Editing a nanobody against a MaoC-like domain

The target is a MaoC-like domain-containing protein from a Myxococcales bacterium. Its binding site is mostly loops, bordered by helix and strand.

Target sequence: MSKDEFSEEQKVDRYRAVFYAGASGDFNPIHIDPSVGEKAGFGGPILHGLCTAAWMVDAVSRHVGDPRKIKSMRTRFSAPVRLGDRLSFKGTLQQENEDGTQTYGIEAVNQDDEAVLKRSTVTVGDV

Starting nanobody: DVQLVESGGGLVQPGGSLRLSCAASESISSDYAMAWYRQGPGEQRELVAVIYDEGNTQYADSVKGRFTISRDNAKNMVYLLMSNLRPEDTAVYYCNRDFDGPWGQGTQVTVSS

Structure prediction before any mutation:
């Protein structure tokens, strides 16, 4: 098997930031109050970066078949994620490491082909 | 936990300039969006500027064209260059990683004639 890649779609439903705020305890108004996001120049609320990171990790978990294999991750946020966006995650095996782990490179773009994650990674290994 | 320490504030006349600095206790590589907030007297903390990976930036409408956010990942520093300052820019300024707490002491900027 010489090619190891995957892709997944994730819609950012209009209630996602409220749900994530409740689950995480992060009630920063930039994620919740439309007027705060408008004044900040985003045109509305933006999603928590860690929610996008969680979706990245979930996608890799599904690809490798076991979330316990996730060893580490690194995110590089390149643009805001807005409620109503549709994210396309693409993962590609980039490196098989000397310690037996594998590193996937992850990118994510929105419906306008704007990258919201660039050169992000998830490293997986045996349980 | 990362600790962020703001500095560079002071008293300045309208139309003046200041450069704020934010020093991080650990790496702030491009993995993180970095932001500046401010809180004026009796006001809620508001986002002023954010810098993403590879220099993508966003500014609040009230500061667009006057403020510039930048970062030096090798030094674990984030900067806010403020130009053409106005009395309404008077506030305590805070930097933050990924729009998350905790908050530091901040640095006071006072614009007064």
């Amino acid at each position: 098997m010489s090619k190891d890649e995957f892709s997944e779609e994730q819609k950012v439903d209009r209630y996602r930031a409220v749900f994530y705020a409740g689950a995480s305890g992060d009630f920063n108004p930039i994620h919740i109050d439309p007027s705060v996001g408008e004044k900040a120049g985003f045109g509305g609320p933006i999603l928590h970066g860690l929610c996008t990171a969680a979706w990245m990790v979930d996608a890799v978990s599904r690809h490798v078949g076991d979330p316990r294999k996730i060893k580490s991750m690194r995110t590089r946020f390149s643009a805001p994620v807005r409620l109503g966006d549709r994210l396309s995650f693409k993962g590609t095996l980039q490196q098989e490491n000397e310690d037996g782990t594998q590193t996937y490179g992850i990118e994510a773009v929105n419906q306008d082909d704007e990258a919201v994650l660039k050169r992000s990674t998830v490293t997986v290994g045996d349980v | 936990d990362v600790q962020l320490v703001e500095s560079g504030g002071g008293l300045v006349q309208p139309g003046g300039s200041l450069r704020l600095s934010c020093a991080a206790s650990e790496s702030i590589s491009s993995d993180y969006a970095m932001a500046w907030y401010r809180q004026g007297p009796g006001e809620q903390r508001e986002l002023v500027a954010v810098i993403y990976d590879e220099g993508n930036t966003q500014y609040a409408d009230s500061v667009k064209g006057r403020f510039t956010i930048s970062r030096d990942n090798a030094k674990n520093m984030v900067y806010l260059l403020m130009s053409n300052l106005r009395p309404e820019d008077t506030a305590v300024y805070y930097c933050n990683r990924d729009f998350d707490g905790p908050w530091g002491q901040g640095t006071q900027v006072t614009v007064s004639s």

On the target, the site runs from Arg74 through Pro80, with Lys118 and Arg119 nearby, and takes in Asn28 and the stretch from Lys39 to Phe42. Numbering is sequential along each chain and follows no antibody scheme. Every structure and effect on binding here is computed, not measured. Each design is compared with the working design, the best so far, which begins as the starting nanobody.

1. Q: Can you tell me whether D53A, in the binder's CDR2, affects binding? A: It doesn't appear to, by prediction. Alanine gives up a salt bridge to target Arg119 and packing on Ser78, but keeps Arg76 packing and the backbone hydrogen bond with Phe77. The charge seems dispensable, and the working design is unchanged.

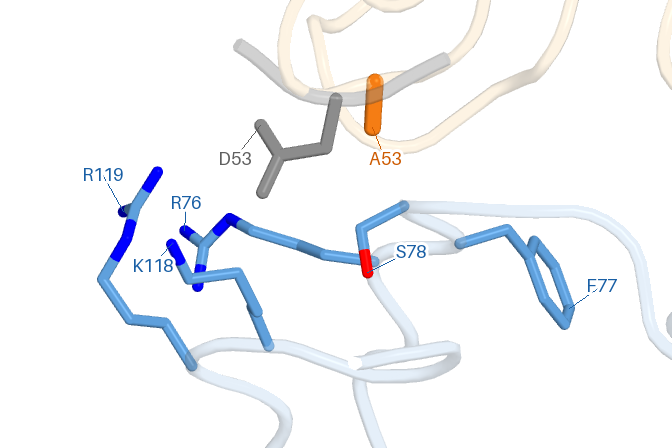
D53A near target Arg76, Phe77, Ser78 and Arg119, with the old side chain gray, the new one orange and target residues blue. The close-ups each come from a single predicted structure, whose polar contacts are dashed; some don't hold up in repeat predictions, and the text doesn't count them.

2. Q: Does N56P, in CDR2, cost us anything? A: Yes, predicted binding drops. Binder Asn56 hydrogen-bonds to the backbone of target Ser78. Proline cannot donate such a bond and constrains the loop; either could be why no reliable complex emerges. We keep asparagine.

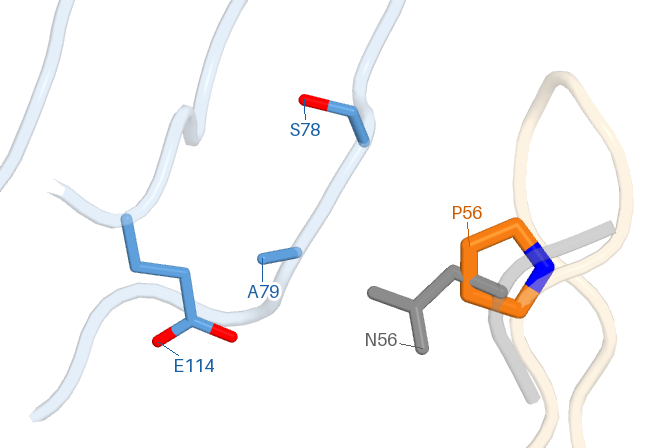
N56P beside target Ser78, Ala79 and Glu114.

3. Q: Does binding rise after D31L, in CDR1? A: No, it is predicted to fall. Binder Asp31 forms salt bridges with target Arg74 and Arg76. Leucine offers this positive patch no countercharge, a likely reason the binder's placement becomes uncertain. Aspartate stays.

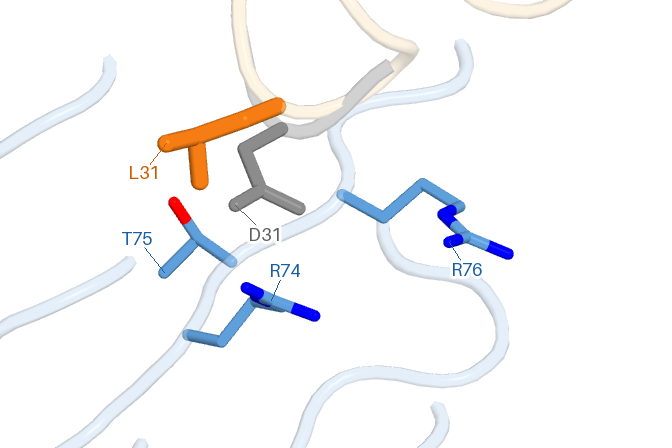
D31L beside target Arg74, Thr75 and Arg76.

4. Q: Do N56S in CDR2 and F99G in CDR3 together affect binding? A: They seem to: modelled binding weakens, with no dependable pose. Serine shortens the side chain that bonds to target Ser78, while glycine removes a ring resting on target His31 and Ile46. We cannot divide the blame, and take neither.

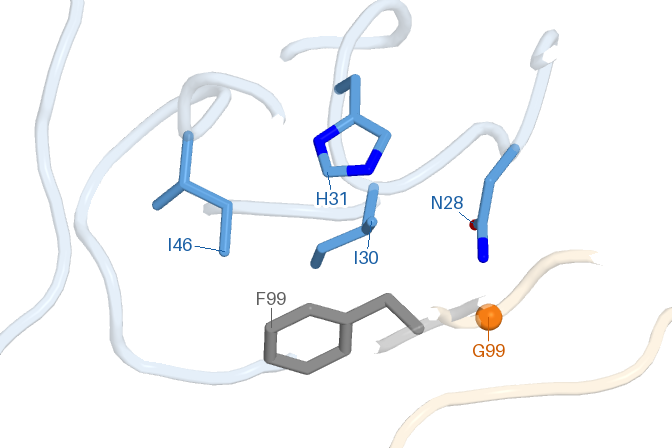
F99G, overlaid on the earlier pose, near target Asn28, His31 and Ile46.

5. Q: Is there a price for Q58S, in CDR2? A: Yes, some predicted binding is lost. Binder Gln58 hydrogen-bonds to the backbone of target Gly41 and lies against Gly41 and Phe42. Serine is probably too short to cover this surface, and no convincing arrangement is found. We discard it.

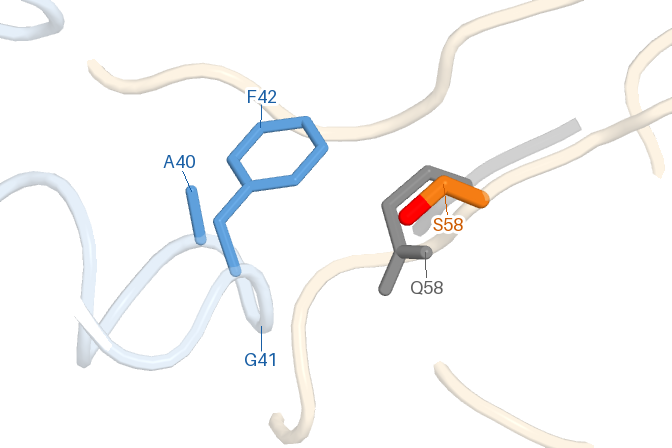
Q58S beside target Ala40, Gly41 and Phe42.

6. Q: Does binding go up after E54Q, in CDR2? A: No, computed binding goes down. Binder Glu54 forms salt bridges with target Lys118 and Arg119. Glutamine has a similar shape but cannot be placed reliably, suggesting that the negative charge matters. Glutamate stays.

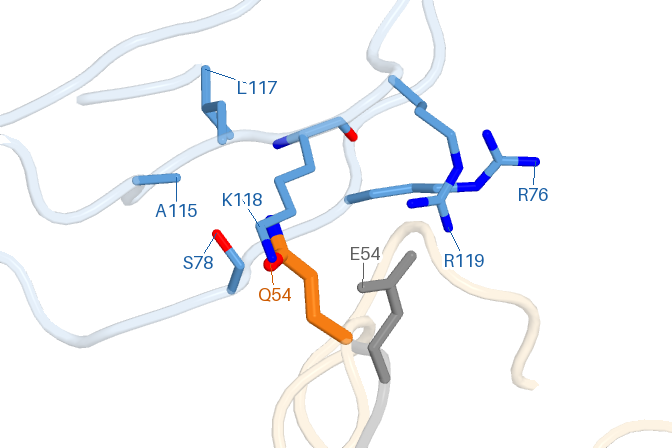
E54Q, overlaid on the earlier pose, near target Lys118 and Arg119.

7. Q: Can you tell me whether S29E, in CDR1, affects binding? A: It seems to: predicted binding weakens. Binder Ser29 only grazes target Arg74. Glutamate might complement that arginine, yet the pose becomes uncertain. The contacts don't explain why, and we keep serine.

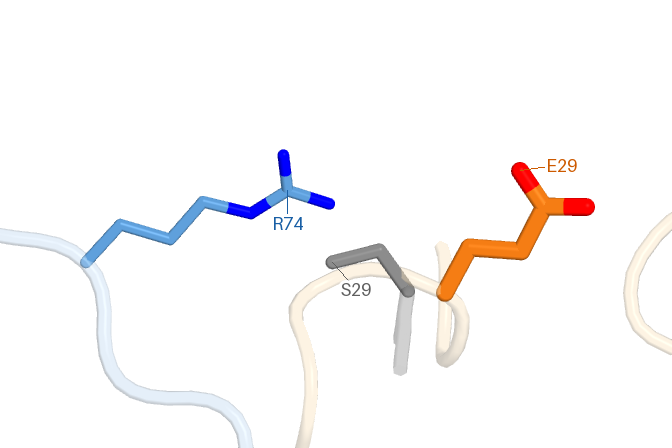
S29E beside target Arg74.

8. Q: Does Q58I, in CDR2, cost us anything? A: No, it brings a large predicted gain. Isoleucine gives up the hydrogen bond to target Gly41 but packs against Gly41, Phe42 and now Pro80. Binder Ala60 gains packing and a backbone hydrogen bond with target Ala40, while binder Asp98 leaves target Phe77. A branched hydrocarbon apparently suits this nonpolar patch. This becomes the working design.

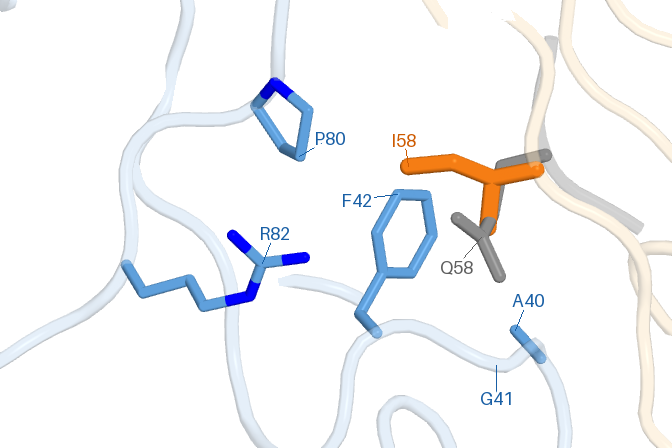
Q58I beside target Ala40, Gly41, Phe42 and Pro80.

9. Q: Does binding rise after Y52G, in CDR2? A: No, it falls steeply in the prediction. Binder Tyr52 lies along target Phe77, Ser78, Ala79 and Pro80. Glycine removes the entire side chain, presumably leaving that stretch uncovered, and no trustworthy pose remains. Tyrosine stays.

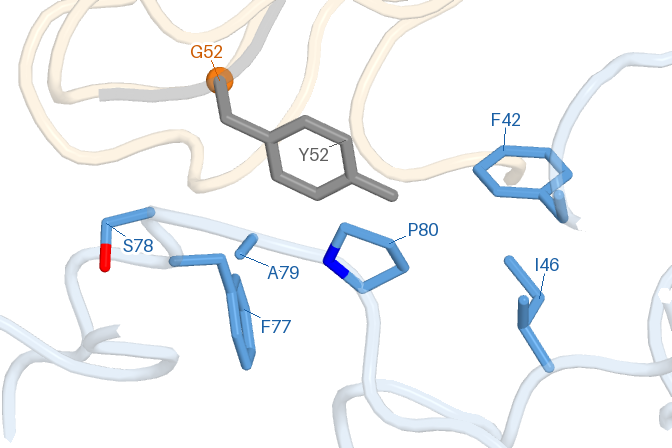
Y52G, overlaid on the earlier pose, near target Phe77 through Pro80.

10. Q: Does Y52F, at the same position, affect binding? A: It seems to: modelled binding weakens greatly. Phenylalanine keeps the ring that meets target Phe77 through Pro80, yet the complex is again unresolved. The hydroxyl apparently matters, though tyrosine's contacts show no hydrogen bond to the target to explain it. We keep tyrosine.

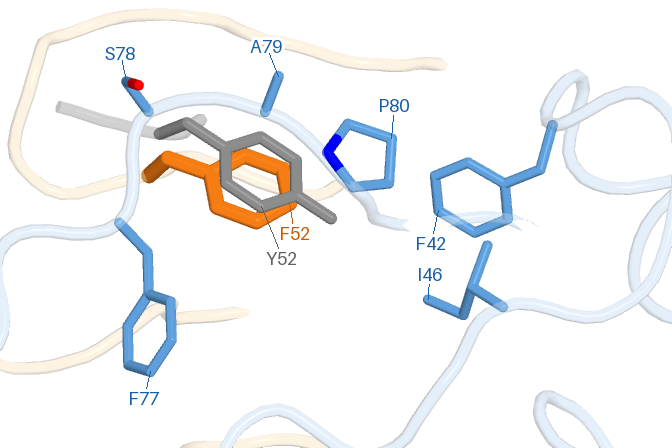
Y52F beside target Phe42 and Phe77 through Pro80.

11. Q: Do S30D in CDR1 and D53A in CDR2 cost us anything? A: No, predicted binding improves. Binder Ser30 only brushes the target in the working design, whereas aspartate packs on target Arg76 and forms a salt bridge with it. Binder Ala53 loses the bridge to target Arg119 but keeps the backbone bond with Phe77. D53A alone was neutral earlier, which points toward S30D, though that edit is never tested alone. Both join the working design.

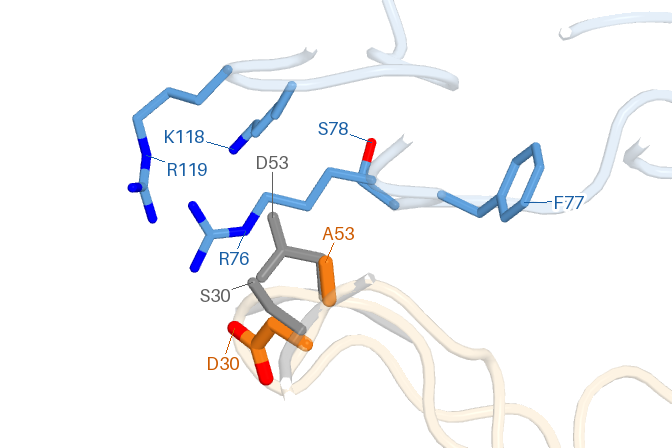
S30D and D53A near target Arg76, Phe77, Ser78 and Arg119.

12. Q: Does binding rise after A33K, in CDR1? A: Yes, it is predicted to rise. Binder Ala33 has no steady target contact, while lysine reaches target Phe77, plausibly packing through its long carbon chain. Binder Asp100 also no longer sits near the like charge of target Asp26. Binder Glu54 loses its bridge to target Lys118, and binder Phe99 its packing on target Phe42. Lysine joins the working design.

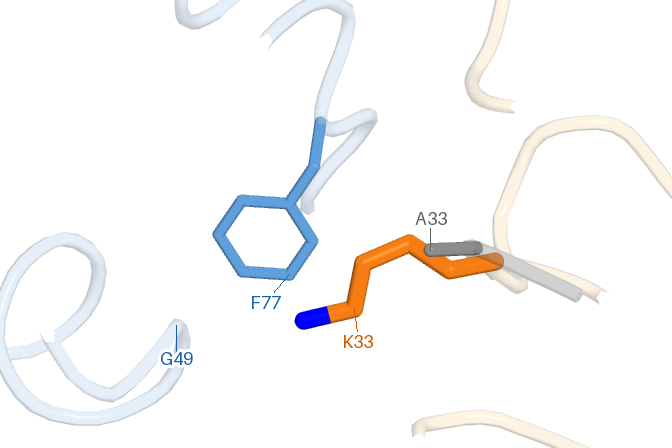
A33K beside target Gly49 and Phe77.

13. Q: Can you tell me whether the reversions K33A and I58Q affect binding? A: They seem to: computed binding weakens sharply. Binder Ala33 no longer reaches target Phe77. Binder Gln58 regains its hydrogen bond to target Gly41 but loses packing on Gly41 and Pro80. Both losses may contribute, so we take neither edit.

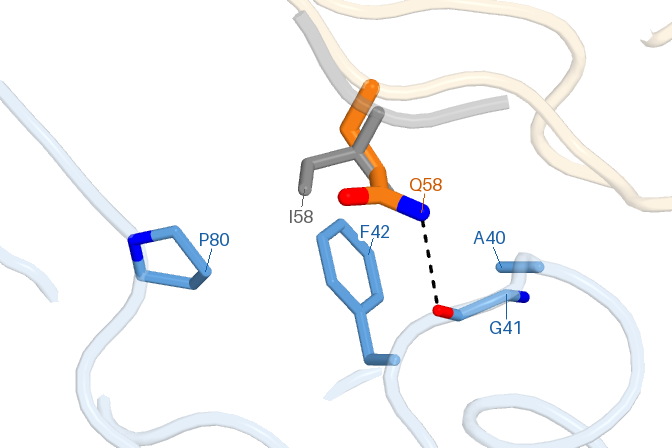
I58Q beside target Gly41, Phe42 and Pro80.

14. Q: Is there a price for A53D with I58Q, both in CDR2? A: Yes, a heavy predicted one. Binder Asp53 and Glu54 recover salt bridges to target Arg119 and Lys118, and binder Gln58 its bond to target Gly41, but packing on target Pro80 and Arg76 is lost. Given the earlier single edits, I58Q is the likelier cause. The working design stands.

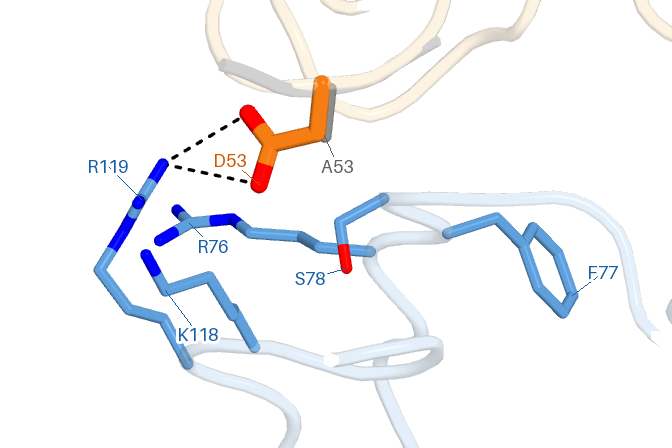
A53D beside target Arg76, Phe77, Ser78 and Arg119.

15. Q: Does binding go up after Y52A, in CDR2? A: No, modelled binding drops a long way, and the pose is in doubt. Binder Tyr52 now covers target Phe42 as well as Phe77 through Pro80, far more than a methyl group could. With glycine and phenylalanine also faring poorly, the whole tyrosine seems necessary, and it stays.

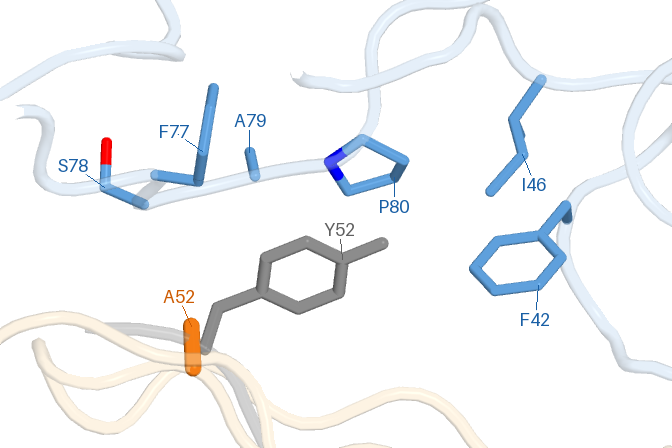
Y52A, overlaid on the earlier pose, near target Phe42 and Phe77 through Pro80.

16. Q: Does N56S on its own affect binding? A: It seems to: predicted binding weakens greatly, without a settled pose. Serine can hydrogen-bond, but may not reach the backbone of target Ser78 as binder Asn56 does. In this design the edit is costly even with binder Phe99 intact. Asparagine stays.

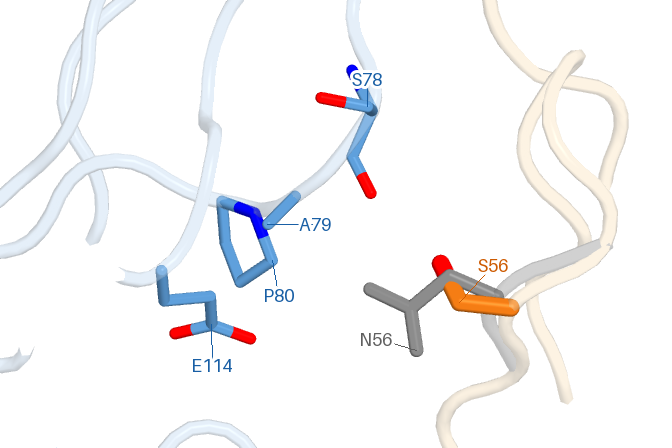
N56S, overlaid on the earlier pose, near target Ser78, Ala79 and Glu114.

17. Q: Does Y59T, in CDR2, cost us anything? A: No, computed binding holds about level. Tyrosine and threonine both merely skim target Ala40 and Gly41, so little seems to depend on this side chain. Binder Glu54 regains its bridge to target Lys118 without evident benefit. The working design is unchanged.

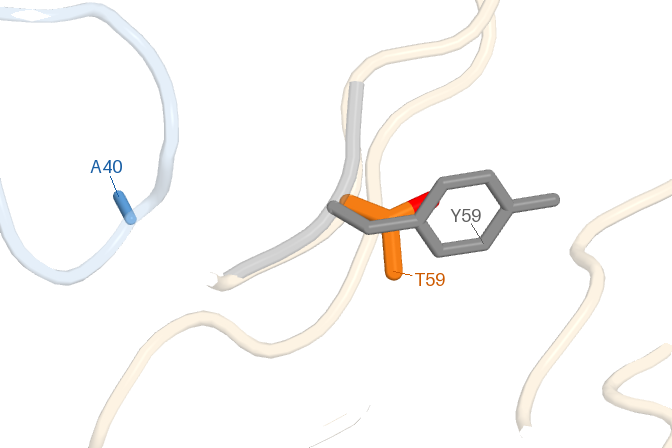
Y59T beside target Ala40.

18. Q: Does binding rise after D30N and D31E, in CDR1? A: No, it is predicted to fall. Binder Asp30 by now touches target Arg76 only lightly, as does asparagine. Binder Glu31 keeps the salt bridge to target Arg74 but loses the one to Arg76, perhaps because its longer chain misplaces the charge. Neither edit is isolated, and neither is kept.

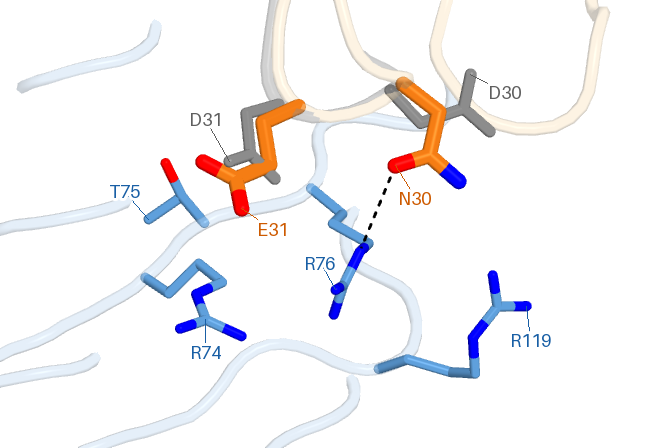
D30N and D31E near target Arg74, Arg76 and Arg119.

The best overall is design 12, carrying S30D, A33K, D53A and Q58I. It has a confidently modelled interface and is predicted to bind far better than the starting nanobody.

Final nanobody: DVQLVESGGGLVQPGGSLRLSCAASESISDDYKMAWYRQGPGEQRELVAVIYAEGNTIYADSVKGRFTISRDNAKNMVYLLMSNLRPEDTAVYYCNRDFDGPWGQGTQVTVSS

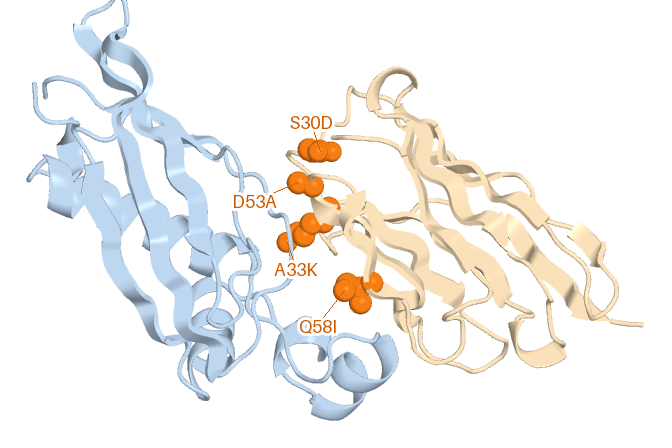
The final complex, with the target pale blue, the binder pale orange and side chains that differ from the start as orange spheres.

What does this target want from a binder? The predictions favor an interface centered on CDR2: tyrosine at 52 along target Phe77 through Pro80, asparagine at 56 bonding to the Ser78 backbone, and hydrophobic isoleucine at 58 against Gly41, Phe42 and Pro80. Lysine at 33 adds reach to target Phe77. At binder position 53, which pairs with that residue through its backbone, alanine suffices.

They also favor well-placed acids: binder Asp31 between target Arg74 and Arg76, binder Glu54 by target Arg119 and, less certainly, aspartate at 30. They argue against replacing binder Tyr52, even with phenylalanine, against serine or proline at 56, serine or glutamine at 58, removing the charge at 31 or 54, and adding glutamate at 29. Here, close packing appears to be worth more than simply adding polar contacts.